Researcher: The target is a VOC domain-containing protein, or possibly one domain of it. The site is a stretch of strands and the loops around them, and the binder is a nanobody.

Target: MNRPIHFEIPAEKPERAMRFYEKVFGWKFERWGGPMEYWTINTGTSEPGINGGLMTRRDPAQPCVNTMDVADLDATVGIVEGAGGQCVVPKMPIPGIGWLAYFKDTEGHIFGAMQADPAAK

Starting binder: QVQLVETGGGLVQAGGSLRLSCAASGRTSSIKVMAWFRQAPGTEREFVALIYRDGGTYYADSVKGRFVISRDNDKNMAYLQMNSLKSEDTAIYYCGASEYLLGGYMWHENPFSYWGQGTQVTVSS

The predicted pose of the binder on its target:
């Protein structure tokens, strides 16, 4: 809890990037079923690690984004804002997975927080 | 602040076409994505189409091949060309704008901080 559980990589050429990471680290990619060009990343199953996502880069400044696992996302919003951060995307459902919000930290970096909830909808 | 104003709604017969426009004003340089959502009575607002500043587009499956989103960055305009309209397309159409680029979740309304008041599209049989 309160640890990174997901990372996201924007790529100018997604298929080129996927081939690179498959060759270098053996990562597996699967097209996610939404309308957007997004792939899930499975980085392994038997050793400690985190999984991620990859999407098309649409802005040269679009950064990689880390998402943390939190117990109570509503409480996290209050803690972030009290610590000098800002909630920039309010809590939204990810069906069958949980609740997601996005923030800016004190340095201007975007990060996410996810509250797991298989009943989210 | 960003303000969005939709125009171009109306009544059209099934199989017909309609073009919606969305004019953005205010601090438009912060806009990364413009989108169309729609809402029929008794339903939640649903994604229709979006367009990035670089011209990249995505469409909901229900409109793909029939609707075309475009934008004019110099005029801060987004357009939705709606062809082969069906009665199921009847809804209030909303223009949205976002300052943020988020992975697979731009199809949800929450990333969009700015909204127009909506324009009604009614498709009669």
């Amino acid at each position: 809890m309160n640890r990174p559980i997901h990372f996201e990589i924007p790529a100018e050429k997604p298929e080129r990037a996927m081939r690179f990471y498959e060759k270098v680290f053996g990562w597996k990619f699967e097209r996610w079923g939404g309308p957007m060009e997004y792939w899930t990343i499975n980085t392994g199953t038997s050793e400690p690690g985190i999984n991620g996502g990859l999407m098309t880069r649409r802005d040269p400044a679009q950064p990689c984004v880390n998402t943390m696992d939190v117990a109570d996302l509503d409480a996290t919003v209050g803690i972030v804002e009290g610590a000098g951060g800002q909630c920039v995307v309010p809590k939204m459902p990810i069906p069958g997975i949980g609740w997601l919000a996005y923030f800016k930290d004190t340095e201007g970096h975007i990060f996410g927080a996810m509250q797991a909830d298989p009943a989210a909808k | 602040q960003v303000q969005l104003v939709e125009t171009g709604g109306g009544l059209v017969q099934a199989g017909g076409s309609l073009r919606l426009s969305c004019a953005a004003s205010g601090r438009t340089s912060s806009i990364k994505v413009m989108a169309w959502f729609r809402q029929a009575p008794g339903t939640e607002r649903e994604f229709v189409a979006l367009i990035y500043r670089d011209g990249g587009t995505y469409y909901a499956d229900s409109v793909k091949g029939r609707f075309v989103i475009s934008r004019d960055n110099d005029k801060n305009m987004a357009y939705l060309q709606m062809n082969s309209l069906k009665s199921e397309d009847t809804a209030i159409y909303y223009c949205g704008a976002s300052e943020y680029l988020l992975g697979g979740y731009m199809w949800h309304e929450n990333p969009f901080s700015y909204w127009g008041q909506g324009t009604q599209v009614t498709v009669s049989s």

Modeller: Numbering runs sequentially along each chain, with no antibody scheme. Structures and outcomes alike are computed, not measured. Each variant is compared with the template, the best design so far.

Researcher: The binder's Gly56, in CDR2, grazes target Arg58, and its Leu102, in CDR3, rests on target Val89 and Tyr102. Would G56Q/L102V strengthen the grip?

Modeller: No, the predicted grip weakens. Gln56 meets Arg58, but Val102 loses Val89 and the pose shifts, taking binder Tyr105 off target Trp32 and Met92. Valine may be too short, though either substitution could be responsible.

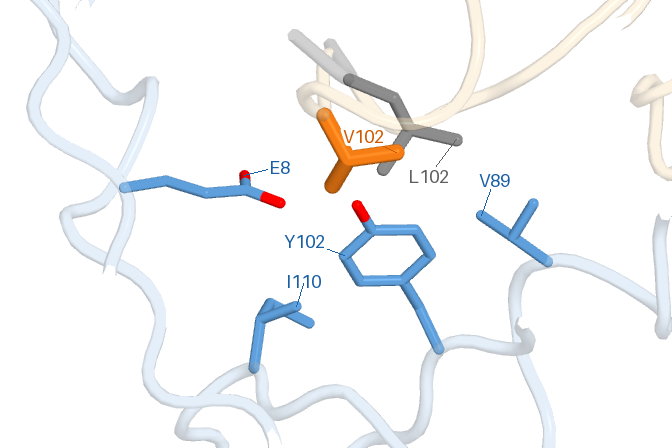
L102V near target Val89 and Tyr102, with the old side chain gray, the new one orange and target residues blue. Dashes in these pictures mark polar contacts in a single prediction; only those that persist from model to model count as bonds in the text.

Researcher: Binder Asp54 forms a salt bridge with target Arg58, while Leu101 lies against target Arg58, Asp59 and Gln62. Does D54N/L101F bind better or worse?

Modeller: Worse, by prediction. Phe101 keeps the same neighbours, but neutral Asn54 gives up the salt bridge. The lost charge or the bulkier ring could explain it.

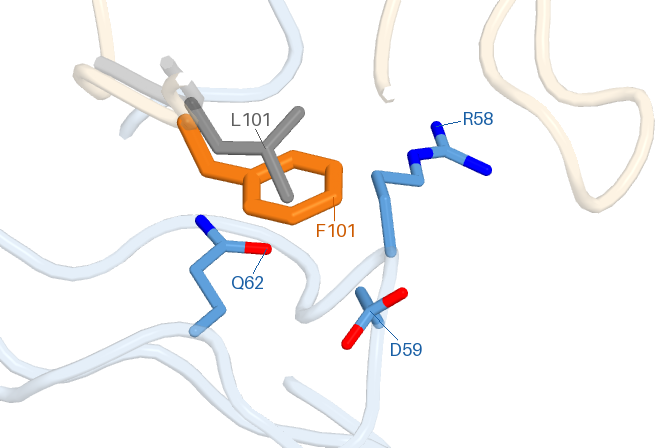
L101F beside target Arg58, Asp59 and Gln62.

Researcher: Binder Asn110 hydrogen-bonds to the backbone of target Pro90 and Lys91 and touches Met92. Is N110R favourable or unfavourable?

Modeller: Neither; it looks neutral in the prediction. Arginine keeps the Lys91 bond and the Met92 contact, which may suffice.

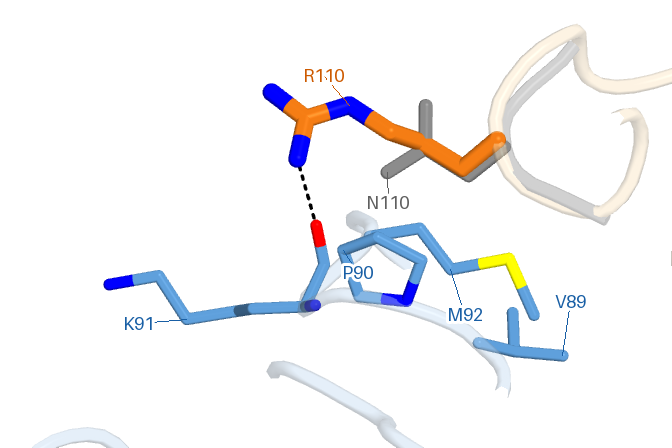
N110R with target Pro90, Lys91 and Met92.

Researcher: Binder Leu50 touches target Met36, Leu101 the target's Arg58, Asp59 and Gln62, and Pro111 its Val89 and Met92. Is L50G/L101D/P111R tighter or looser?

Modeller: Neither; predicted affinity about matches the template's. Gly50 loses contact, Asp101 retains only Gln62, and Arg111 makes glancing contact. Gains elsewhere, including a hydrogen bond from binder Tyr105 to target Glu8, may compensate.

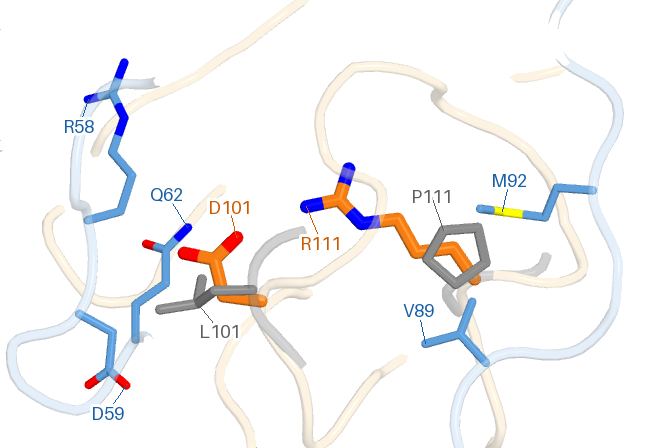
L101D and P111R with target Arg58, Gln62, Val89 and Met92.

Researcher: Binder Leu102 sits on target Val89 and Tyr102, and His108 on target Met92 and Pro93. Would L102N/H108Y improve the hold?

Modeller: No, the predicted hold is far weaker, and no reliable pose emerges. A polar amide may suit that hydrophobic patch poorly, but Tyr108 could also be the cause.

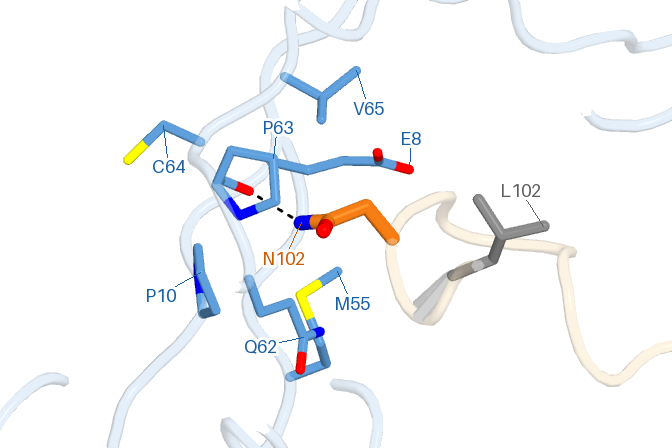
L102N near target Glu8, Met55, Pro63 and Val65.

Researcher: Binder Tyr100 covers target Val88 and Ile110, Leu102 meets Val89 and Tyr102, and Asn110 bonds to the Pro90–Lys91 backbone. Should I expect better or worse from Y100S/L102F/N110D?

Modeller: Much worse predicted binding, with no trustworthy pose. Removing a ring, enlarging a packed side chain and adding a charge are all plausible causes.

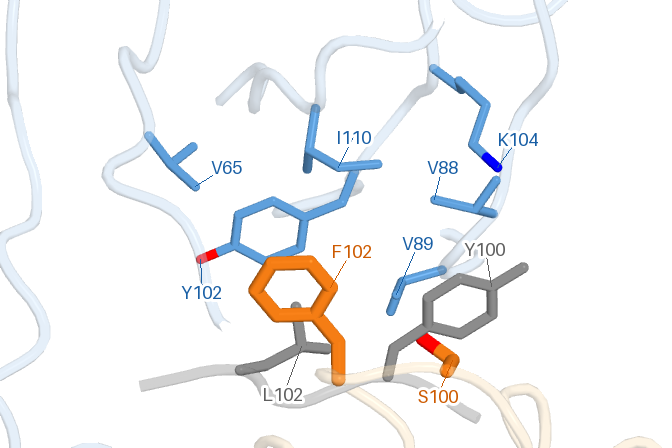
L102F and Y100S among target Val88, Val89, Tyr102 and Ile110.

Researcher: Binder Tyr105 nestles among target Trp32, Met92, Ile94 and Leu100. How would you class Y105K?

Modeller: Unfavourable, as modelled. Lysine keeps only Trp32, and the pose shifts, pulling binder Leu50, Tyr52 and Tyr58 off target Met36. That hydrophobic pocket probably suits a ring better than a charge.

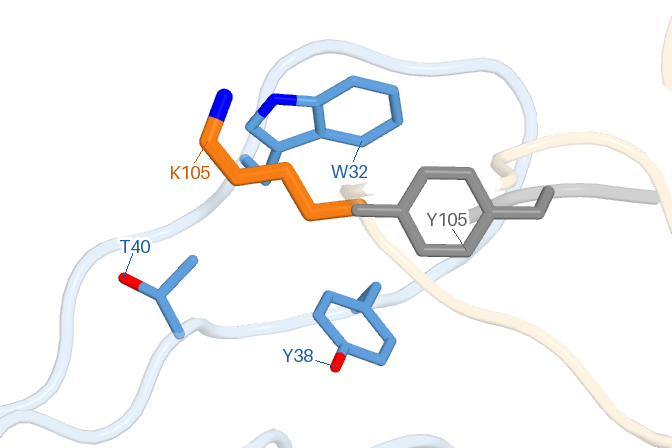
Y105K near target Trp32 and Tyr38, with the old binder overlaid on the new pose.

Researcher: Binder Gly104 only brushes target Trp32, Met36 and Tyr38. Relative to the template, is G104P tighter or looser?

Modeller: Tighter, the prediction says, so it becomes the template. Pro104 packs against Trp32 and Tyr38, and binder Leu101 gains a backbone hydrogen bond to target Gln62, though a few contacts go. Proline probably helps by lying against the aromatic rings and stiffening CDR3.

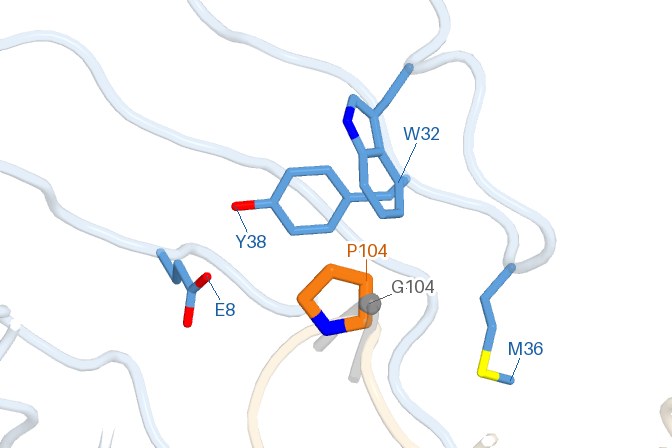
G104P beside target Trp32, Met36 and Tyr38.

Researcher: Binder Leu101 now touches target Arg58 and Gln62, Leu102 touches Pro63, Tyr102 and Ile110, and Trp107 touches Trp32, Pro35 and Met36. Would L101I/L102I/W107D strengthen binding?

Modeller: Yes, predicted binding strengthens, and all three are carried forward. Ile101 keeps both neighbours but loses the backbone bond, Ile102 meets Val89 and Tyr102, and Asp107 retains only Met36. Binder His108 gains a hydrogen bond to the target's Pro93 backbone. These contacts don't clearly explain the gain.

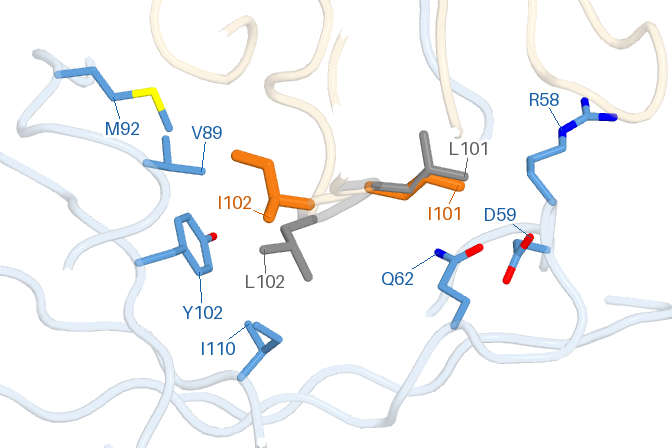
L102I and L101I with target Arg58, Gln62, Val89 and Tyr102.

Researcher: Binder Gly103 just skims target Glu8, Tyr38, Met55 and Tyr102. If I order G103L, should it bind better or worse?

Modeller: Worse; predicted binding drops even though leucine reaches target Met36 and Met55. The loop may need glycine's small size or backbone freedom here.

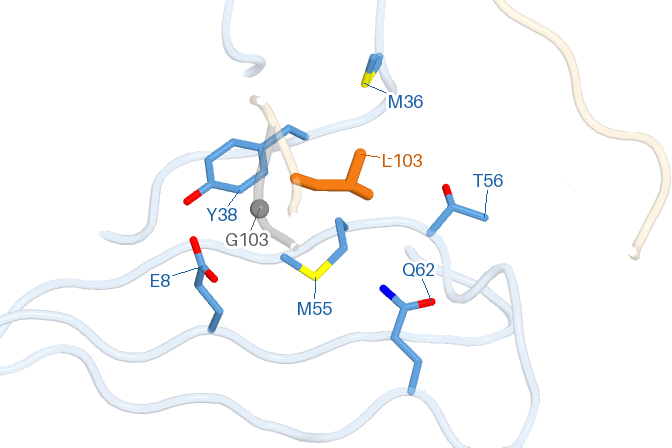
G103L among target Glu8, Met36, Tyr38 and Met55.

Researcher: Binder Gly56 grazes target Arg58, Tyr100 rests on target Val88, Lys104 and Ile110, and Ile101 meets Arg58 and Gln62. Is G56K/Y100R/I101L favourable or unfavourable?

Modeller: Strongly unfavourable in the prediction, with no dependable pose. Earlier templates accommodate Leu101, so I suspect the new positive charges near target Arg58 and Lys104, or the lost ring.

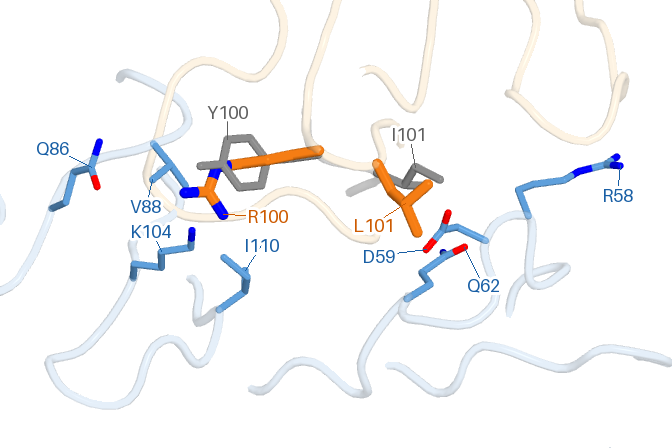
Y100R and I101L near target Arg58, Gln62, Val88 and Lys104, with the variant overlaid on the earlier design's pose.

Researcher: In this template, binder Tyr105 contacts target Met92, Ile94 and Leu100. Does Y105D make it tighter or looser?

Modeller: Far looser, as computed. Aspartate hardly reaches the pocket, while binder Pro104 loses target Trp32 and His108 loses Met92 and its Pro93 bond. As with lysine, a charge seems a poor replacement for the ring.

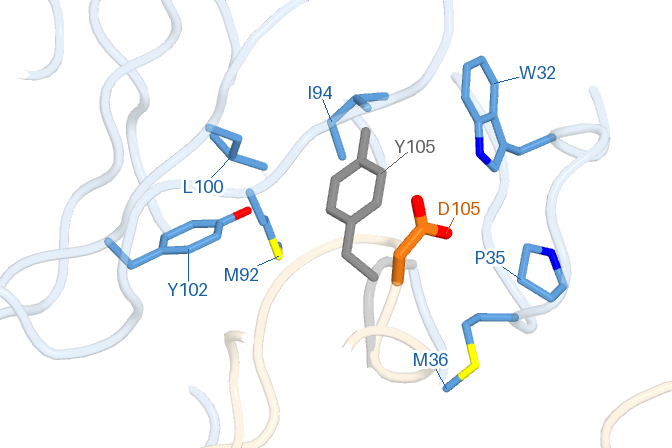
Y105D among target Trp32, Met92, Ile94 and Leu100.

Researcher: Binder Asp107 touches target Met36, and Pro111 touches target Val89. Would D107Y/P111Q firm up the grip?

Modeller: Yes, the predicted grip strengthens, making this the template. Tyr107 covers Pro35 and Met36, Gln111 keeps Val89, and binder Tyr100 gains a hydrogen bond to target Lys104. A ring plausibly suits that nonpolar loop, but Gln111 may contribute, and the earlier gain came with Trp107 removed.

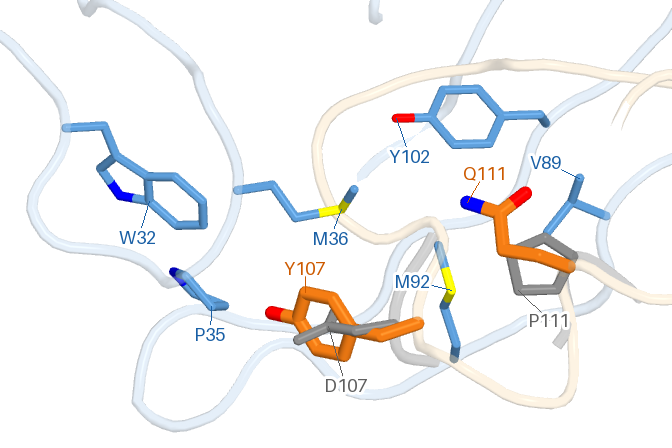
D107Y and P111Q with target Pro35, Met36 and Val89.

Researcher: Binder Tyr105 sits among target Trp32, Met92, Ile94 and Leu100, while Asn110 bonds to the Lys91 backbone and touches Met92. Better or worse with Y105W/N110I?

Modeller: Worse; modelled binding falls. Tryptophan keeps the same neighbours, while isoleucine lies on Pro90 and Met92 without the hydrogen bond. The larger ring or the nonpolar side chain at 110 could be the cost.

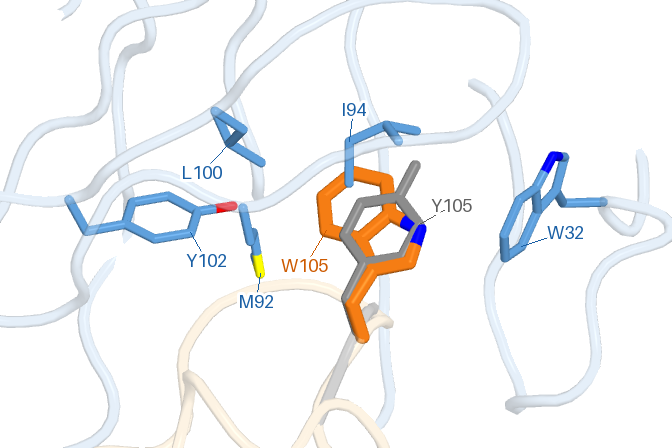
Y105W among target Trp32, Met92, Ile94 and Leu100.

Researcher: Binder Ile102 rests on target Tyr102 and Ile110. Is the reversion I102L favourable or unfavourable?

Modeller: Neither; it is predicted to be neutral, so isoleucine stays. Leucine adds target Pro63, while binder Gln111 loses Val89. The two isomers seem to fill this space comparably.

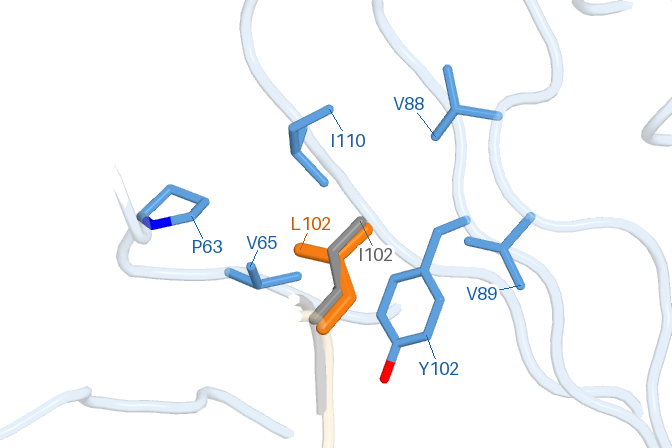
I102L with target Pro63, Tyr102 and Ile110.

Researcher: Binder Asp54 pairs with target Arg58, and Asn110 holds the target's Lys91 backbone and touches Met92. Is D54N/N110Q tighter or looser than the template?

Modeller: Neither; expected affinity is about level. Asn54 trades the salt bridge for a hydrogen bond to the Arg58 backbone, and Gln110 touches Pro90 and Met92 without its predecessor's bond. Neither original interaction looks essential here, which casts some suspicion on Phe101 and Trp105 in the earlier pairs.

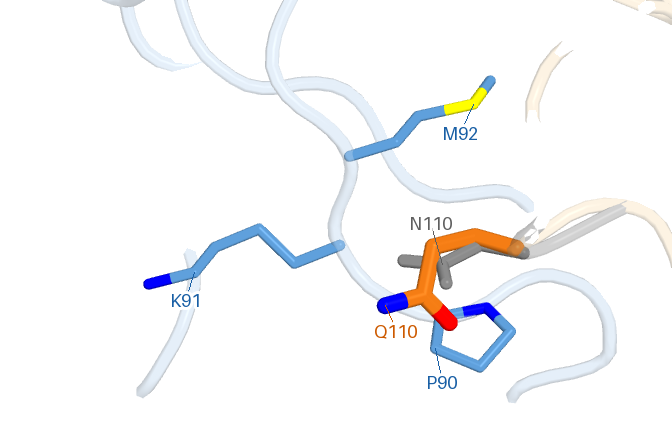
N110Q beside target Pro90, Lys91 and Met92.

Researcher: Which design is best overall?

Modeller: The one carrying L101I/L102I/G104P/W107Y/P111Q relative to the start. Its predicted binding is far better, and its modelled interface is confident.

Final binder: QVQLVETGGGLVQAGGSLRLSCAASGRTSSIKVMAWFRQAPGTEREFVALIYRDGGTYYADSVKGRFVISRDNDKNMAYLQMNSLKSEDTAIYYCGASEYIIGPYMYHENQFSYWGQGTQVTVSS

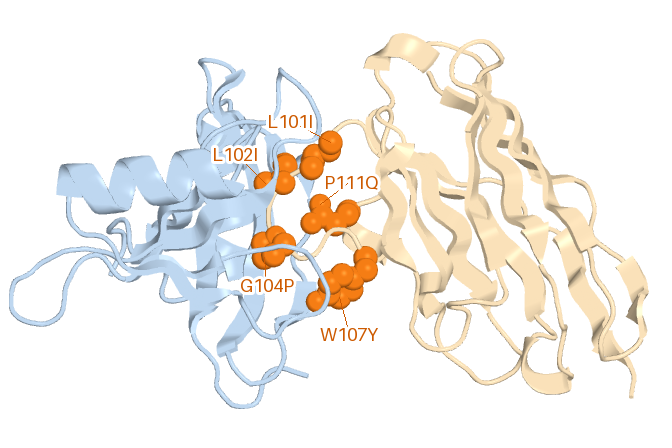
The whole final complex, with the target pale blue, the binder pale orange and side chains that differ from the start as orange spheres.

Researcher: What does this target want from a binder?

Modeller: The predictions favor a largely hydrophobic CDR3. The clearest preferences are binder Tyr105 in the pocket of target Trp32, Met92, Ile94 and Leu100, Pro104 against target Trp32 and Tyr38, and glycine at 103. They also favor leucine or isoleucine at 102, against target Tyr102 and Ile110. Evidence from combined substitutions, which is less certain, supports binder Tyr100 over target Val88 and Lys104, and Tyr107 on target Pro35 and Met36.

Around that core, binder Lys32 and Asp54 pair with target Asp59 and Arg58, and His108 rests on Met92 and Pro93. Binder positions 54, 101, 110 and 111 appear more forgiving. The predictions argue against a charge at 105 or leucine's bulk at 103 and, more tentatively, against losing the ring at 100 or placing a shorter, polar or aromatic side chain at 102.